The target is a PcfJ domain-containing protein from Hyphomicrobiales, possibly just one domain of it.

Target sequence: MAGAALTDWSWSPSKGAATRDAYVIMQLRTAEDLVAESRAMHHCVASYADKCIAGHASIWSLRYRHAGKTQRLLTIELNPRHRAVQIRGFANRVAHADERKVLERWAKARGIELPQT

Starting nanobody, numbered sequentially along the chain: QVQLVETGGGLVQAGGSLRLSCVASGGSFRILFMGWFRQAPGKERDFVAGIIWEGGSAYYQDSVKGRFTISRDNAKNTVYLQMNSLKPEDTAVYYCKAYIVYRSSGKPLYSVWGRGTLVTVSS

The two are predicted to dock like this:
């Protein structure tokens, strides 16, 4: 699958020496990554896999890491112009306000256009 | 090269049932997903139902929930679509689709389509 020309991103809301949590936004680069995301988030892989195969989309996963555990929060579809064309949580829920703020930090850092709320 | 072969289409009266089968074969591959799409005359090809191969999680278009059931047989590389309470608007060519990984290539995801099987539901 074609990858985006963007690198993975992380940000910790906790500063200092005891940084034990982080938000991570990483690209799902393999077929196994896409299927694992689809299964964990209860949204159908068929909704985006063909666009990825054609090179028209890249799929990104927002995750929260704490105490050695990782929680998937959102799945983000980017087009080749780095516009987020879909953002969805578990079972296609919309992003929560605090999650949206994390996405805004990412978007500023990476030159990504987010859709209106 | 992986091929998908659908069987089970035909003519049925409204309220009736059909069971479609699709067998994947050819080469050394892993199936990640199999599913069914349909195309009515003059319309685009639309998702009907799909199943993630590992674990068997099933997904359905809203218009078929409760009437259609997707299932699979791991040993036979086969997906099934049980279609009950059929309506004339279910009339379409039904296509099997798979997302696979060839074991020789490692990571690339490939999509494969079947040739389709016609389902006609008469009033």

Every structure and effect described here is a computed prediction, not a measurement.

## Variant 1

Problem: The binder's Phe33 rests on target Cys44, Val45 and Ala46, and its Leu109 on target Met1, Ala31 and Ile53. Its Tyr59 covers target His42, His43 and Cys44 and hydrogen-bonds to the Ser38 backbone. What does Phe33→Leu/Tyr59→Phe/Leu109→Met do?

Solution: The variant is predicted to bind more weakly than the starting design, which stays. No reliable pose emerges, so it is unclear which of these fairly conservative edits matters.

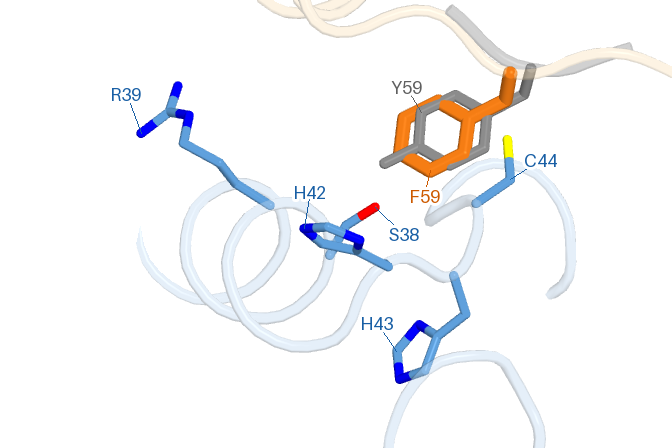
Tyr59→Phe near target Ser38 and His42 to Cys44, with the old side chain gray, the new orange and target residues blue. The close-ups each come from a single predicted structure, whose polar contacts are dashed; the discussion ignores those that don't recur across predictions.

## Variant 2

Problem: In the binder, Ile52 of CDR2 touches target Ser38 and Arg39. In CDR3, Lys107 grazes target Ala31, and Ser111 grazes target Asp50 and Ile53. How does Ile52→Phe/Lys107→Leu/Ser111→Ala fare?

Solution: It is predicted to bind more tightly and becomes the best design so far. Phe52 additionally reaches target Val35 and Val45, Leu107 settles on target Thr30, and Ala111 remains peripheral. Binder Gly106 gains a backbone hydrogen bond with target Ala31, while binder Phe33 loses target Cys44 and Ala46. Covering the two valines with a larger nonpolar side chain plausibly helps, though no edit is isolated.

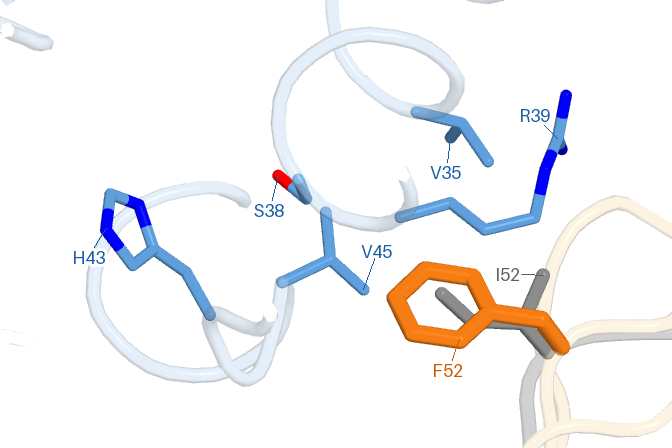
Ile52→Phe with target Val35, Ser38, Arg39 and Val45.

## Variant 3

Problem: Binder Gly106 makes that backbone bond to target Ala31, Leu107 touches target Thr30, and Leu109 contacts target Ala31 and Ile53. What follows from Gly106→Ala/Leu107→Lys/Leu109→His?

Solution: Predicted binding is much weaker than for the best design so far, with no dependable pose. More polar side chains may suit these nonpolar contacts poorly, and alanine may restrict the loop.

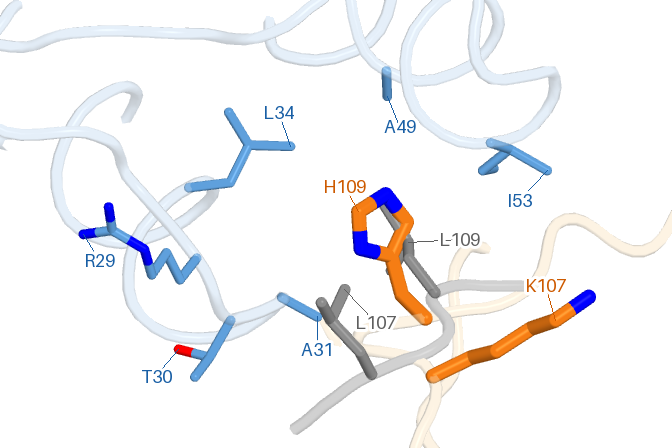
Leu109→His and Leu107→Lys overlaid on the earlier pose, near target Thr30, Ala31 and Ile53.

## Variant 4

Problem: Binder Phe52 spans target Val35, Ser38, Arg39 and Val45. Val101 brushes target Ala31 and Glu32, and Gly106 bonds to the target backbone at Ala31. What about Phe52→Glu/Val101→Arg/Gly106→Tyr?

Solution: This variant is expected to bind far more weakly, and its placement is uncertain. Although the new charges could in principle pair with target Arg39 and Glu32, glutamate would be a poor cover for the valines. Tyrosine might also crowd the loop.

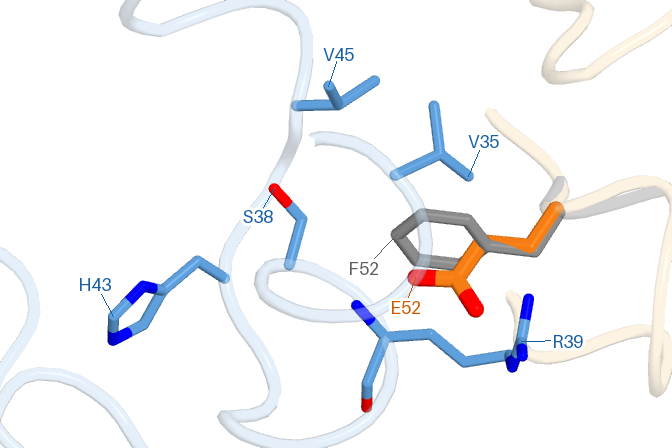
Phe52→Glu overlaid on the earlier pose, near target Val35, Arg39 and Val45.

## Variant 5

Problem: In the binder's CDR1, Leu32 lies against target Ala31 and Val35, and Phe33 against target Val45. Tyr110 in CDR3 just reaches target Ile53. How does Leu32→Phe/Phe33→Tyr/Tyr110→Leu compare?

Solution: Much weaker binding is predicted, without a convincing pose. Both CDR1 edits add bulk, for which there may be little room against the target's helices.

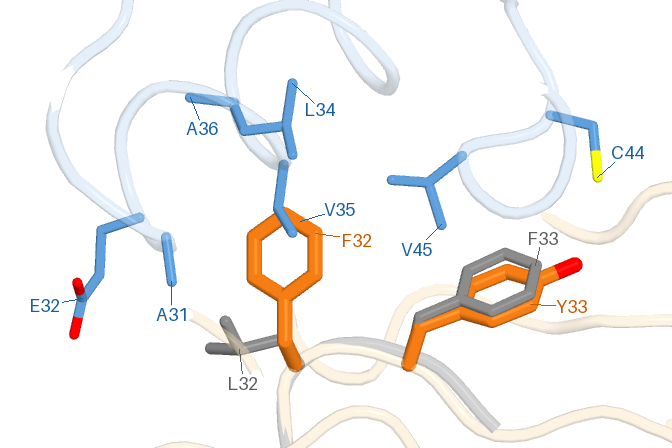
Leu32→Phe and Phe33→Tyr overlaid on the earlier pose, near target Ala31, Val35 and Val45.

## Variant 6

Problem: Binder Tyr59 now rests on target His42 and His43 and hydrogen-bonds to their backbone. Val101 skims target Ala31 and Glu32, and Leu109 meets target Ala31 and Ile53. What does Tyr59→Asp/Val101→Phe/Leu109→Thr change?

Solution: The variant is predicted to bind far more weakly and finds no settled position. Aspartate and threonine are smaller and more polar than the residues they replace, so lost nonpolar packing is a possible cause.

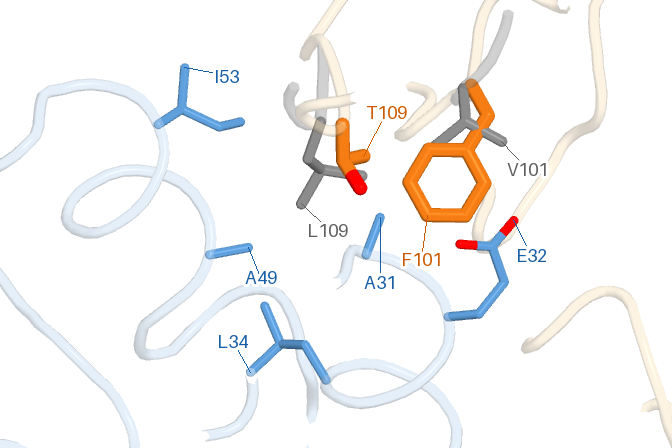
Leu109→Thr and Val101→Phe overlaid on the earlier pose, near target Ala31, Glu32 and Ile53.

## Variant 7

Problem: Binder Tyr99 in CDR3 lies across target Val45, Ala46, Ala49, Asp50 and Ile53, hydrogen-bonding to Asp50. Leu32 touches target Ala31 and Val35, and Phe33 touches target Val45. What happens with Leu32→Val/Phe33→Asn/Tyr99→Glu?

Solution: Predicted binding weakens sharply, leaving no trustworthy pose. All three edits remove nonpolar surface, and glutamate would probably be repelled by target Asp50.

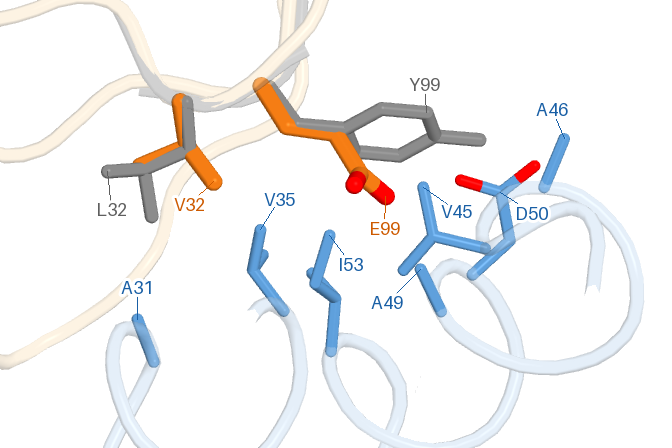
Tyr99→Glu and Leu32→Val overlaid on the earlier pose, near target Val35, Val45 and Asp50.

## Variant 8

Problem: Binder Arg30 forms a salt bridge with target Glu32, Leu32 contacts target Ala31 and Val35, and Tyr99 covers the target patch around Asp50. What is the effect of Arg30→Asn/Leu32→Met/Tyr99→Arg?

Solution: The variant is modelled as binding much more weakly, with its pose unresolved. Asparagine cannot keep the salt bridge. Arginine complements target Asp50 in charge but may not replace a ring on the surrounding nonpolar residues.

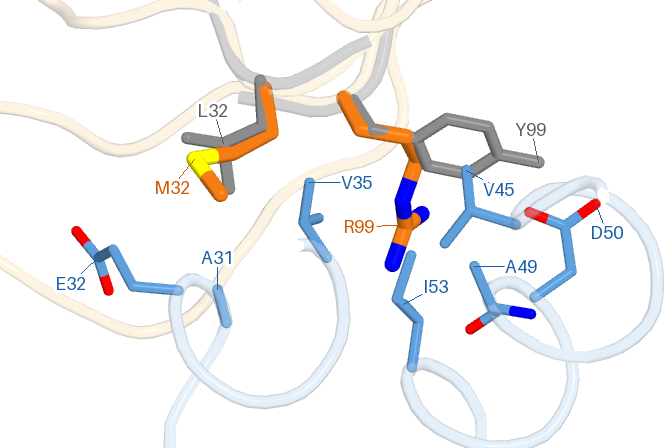
Tyr99→Arg and Leu32→Met overlaid on the earlier pose, near target Val35, Asp50 and Ile53.

## Variant 9

Problem: Binder Glu54 in CDR2 touches target Arg39 and forms a salt bridge with it. Tyr59 packs and hydrogen-bonds at target His42 and His43, while Pro108 has no steady partner. How does Glu54→Asp/Tyr59→Leu/Pro108→Glu fare?

Solution: Tighter binding is predicted, making this the best design so far. Asp54 keeps the salt bridge, Leu59 contacts target His42 and Cys44, and Glu108 grazes target Ala31. The binder's framework Phe37 gains target Ala46, and the backbone bond to target Ala31 passes from binder Gly106 to Leu107. The tyrosine's hydrogen bonds thus seem dispensable here. The binder may be better seated, but the credit is shared.

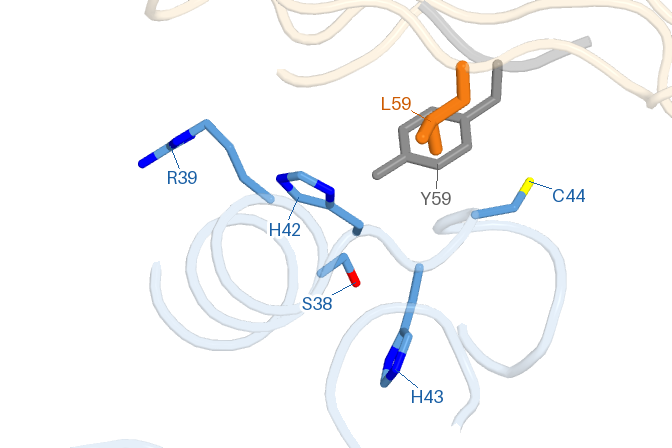
Tyr59→Leu with target His42, His43 and Cys44.

## Variant 10

Problem: Binder Phe33 touches target Val45, Lys97 forms a salt bridge with target Asp50, and Tyr99 covers and hydrogen-bonds to that same aspartate. What comes of Phe33→Leu/Lys97→Tyr/Tyr99→Val?

Solution: The variant is predicted to bind much more weakly than the best design so far, and in a different pose. Leu33 rests on target His66, Tyr97 grazes it, and Val99 only brushes target Asp21, Tyr64 and His66. Removing both partners of target Asp50 likely helps dislodge the binder.

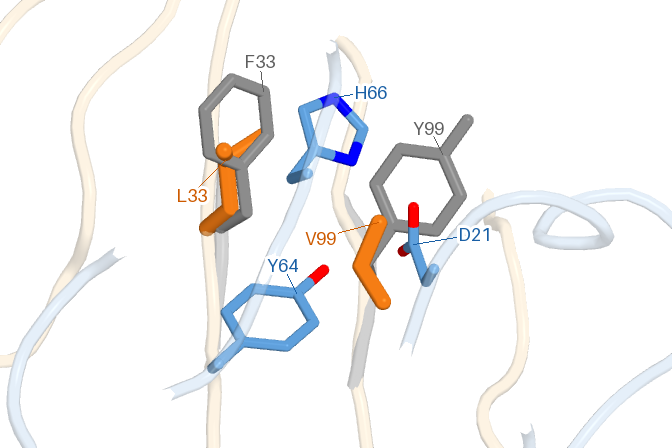
Tyr99→Val and Phe33→Leu near target Asp21, Tyr64 and His66, with the old binder overlaid on the new pose.

## Variant 11

Problem: Binder Phe52 covers target Val35, Ser38, Arg39 and Val45, Asp54 pairs with target Arg39, and Tyr99 lies over the target's Asp50 patch. What does Phe52→Pro/Asp54→Ser/Tyr99→Arg do?

Solution: Far weaker binding is expected, and no clear pose results. Two broadly packed rings and a salt bridge go together, so any of these losses could be responsible.

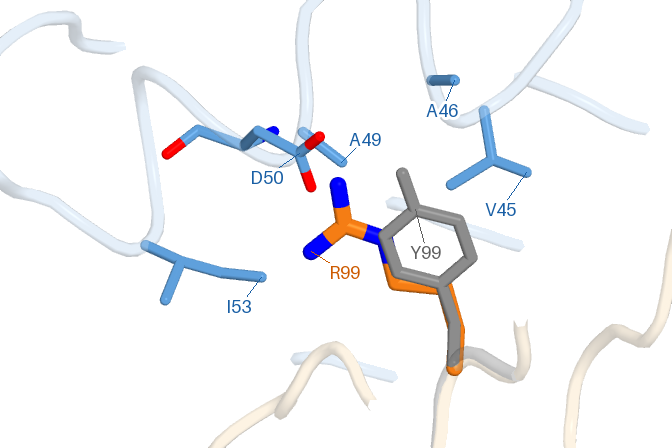
Tyr99→Arg overlaid on the earlier pose, near target Val45, Ala49, Asp50 and Ile53.

## Variant 12

Problem: Binder Tyr99 packs and hydrogen-bonds around target Asp50. Val101 lightly touches target Ala31, and Ala111 skims target Asp50 and Ile53. How does Tyr99→Trp/Val101→Trp/Ala111→Asn compare?

Solution: It is predicted to bind much more weakly, with no reliable placement. All three side chains grow and may crowd CDR3. Tryptophan also lacks tyrosine's hydroxyl, so an aromatic ring alone may not suffice at position 99.

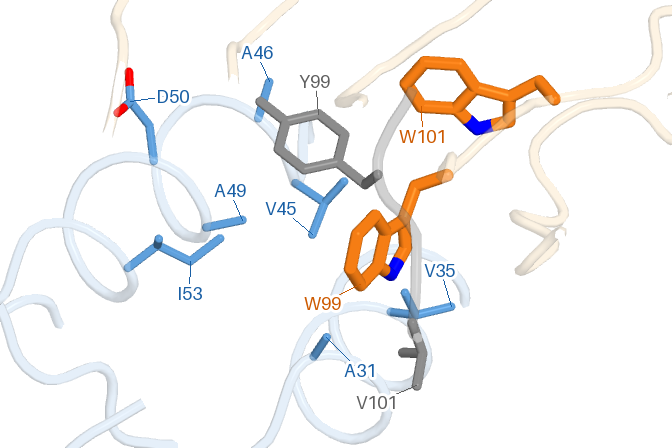
Tyr99→Trp and Val101→Trp near target Ala31, Val45, Asp50 and Ile53.

## Variant 13

Problem: Binder Phe52 reaches from target Val35 to Val45. Leu107 touches target Thr30 and bonds to the Ala31 backbone, while Tyr110 grazes target Ile53. What follows from Phe52→Leu/Leu107→Ile/Tyr110→Lys?

Solution: A large loss of binding strength is predicted, and the pose is uncertain. Leucine may be too small to span both valines, and isoleucine's branching near the backbone could disturb the loop's hydrogen bond.

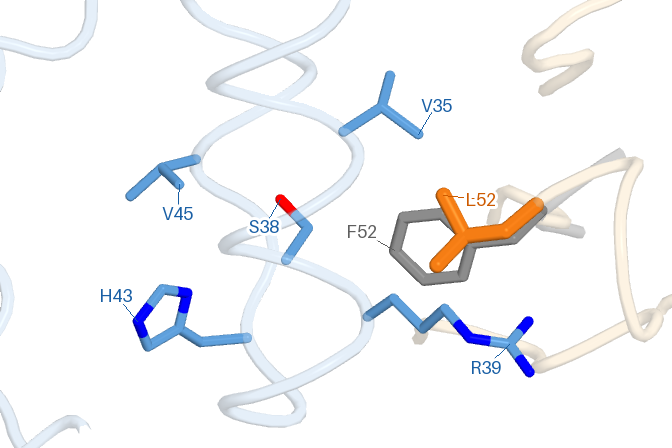
Phe52→Leu with target Val35, Ser38, Arg39 and Val45.

## Variant 14

Problem: Binder Leu59 contacts target His42 and Cys44. Tyr110 and Ala111 both brush target Ile53, and Ala111 also brushes target Asp50. What about Leu59→Tyr/Tyr110→Arg/Ala111→Lys?

Solution: The variant is expected to bind far more weakly and lacks a credible pose. Earlier designs accommodate Tyr59, which casts some suspicion on the two long, positively charged side chains, despite the nearby target Asp50.

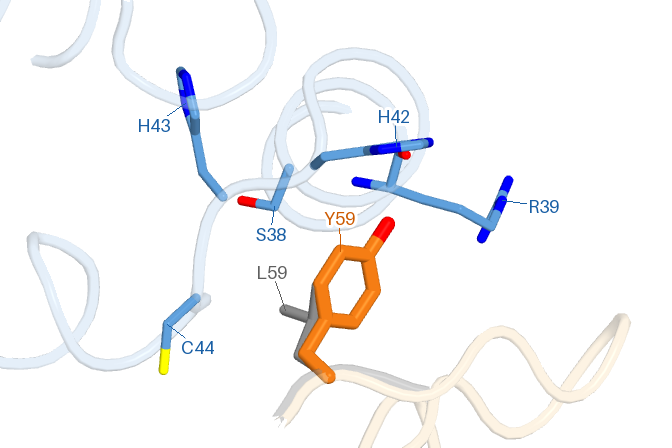
Leu59→Tyr overlaid on the earlier pose, near target His42, His43 and Cys44.

## Variant 15

Problem: Binder Phe52 rests on target Val35, Ser38, Arg39 and Val45, and Leu109 on target Ala31 and Ile53. Tyr110 just reaches target Ile53. What does Phe52→Tyr/Leu109→Tyr/Tyr110→Gln change?

Solution: Predicted binding is much weaker. Tyr52 keeps the packing and adds hydrogen bonds to the target backbone at His43 and Val45. Tyr109 additionally reaches target Leu34 and Ala49, and Gln110 remains marginal. Binder Leu107 loses its backbone bond to target Ala31, perhaps because the larger Tyr109 shifts the loop. The contacts alone do not explain so large a drop.

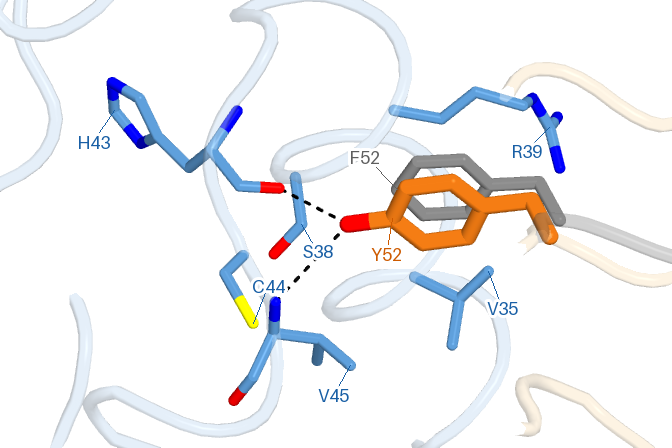
Phe52→Tyr with target Val35, Arg39, His43 and Val45.

## Variant 16

Problem: Binder Leu32 touches target Ala31 and Val35, Tyr99 covers the target's Asp50 patch, and Val101 grazes target Ala31. How does Leu32→Val/Tyr99→Val/Val101→Ser fare?

Solution: The variant is predicted to bind much more weakly, without a dependable pose. Every side chain shrinks, probably leaving gaps, and valine cannot supply tyrosine's hydrogen bond to target Asp50.

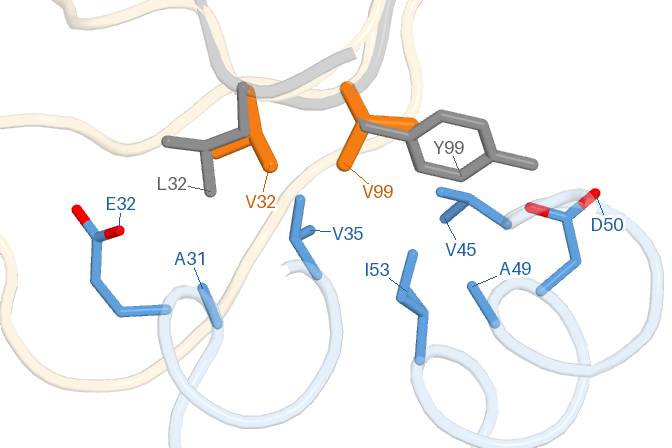
Tyr99→Val and Leu32→Val overlaid on the earlier pose, near target Val35, Val45 and Asp50.

## What this target wants

The best design overall is variant 9, carrying Ile52→Phe/Glu54→Asp/Tyr59→Leu/Lys107→Leu/Pro108→Glu/Ser111→Ala. It is predicted to bind much more tightly than the start, with a confidently modelled interface.

Final sequence: QVQLVETGGGLVQAGGSLRLSCVASGGSFRILFMGWFRQAPGKERDFVAGIFWDGGSALYQDSVKGRFTISRDNAKNTVYLQMNSLKPEDTAVYYCKAYIVYRSSGLELYAVWGRGTLVTVSS

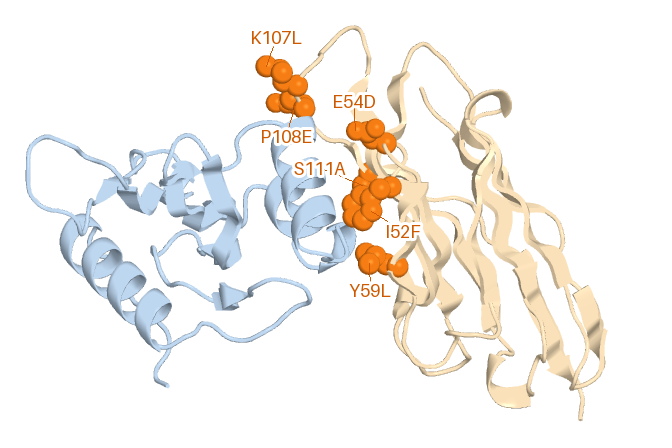
The final complex, with the target pale blue, the binder pale orange and side chains that differ from the start as orange spheres.

Because edits always come in groups, preferences at single positions are inferences. The predictions favor two binder rings on a largely helical surface: Phe52 across target Val35 and Val45, and Tyr99 over target Val45, Ala46, Ala49 and Ile53, hydrogen-bonded to Asp50. Every variant replacing either ring is predicted to bind far more weakly.

Around these, the predictions favor leucines at binder positions 32, 59, 107 and 109, covering target Thr30, Ala31, Val35, His42, Cys44 and Ile53, with the backbone bond to Ala31 intact. Binder Phe33, Phe37 and Phe47 meet target Val45, Ala46 and Cys44, respectively. Three salt bridges complete the interface: binder Arg30 to target Glu32, binder Asp54 to target Arg39, and binder Lys97 to target Asp50.

The predictions argue against putting charges on the nonpolar patches, shrinking the two rings, or adding bulk at binder positions 101, 106, 109 and 111, even where it promises extra contacts.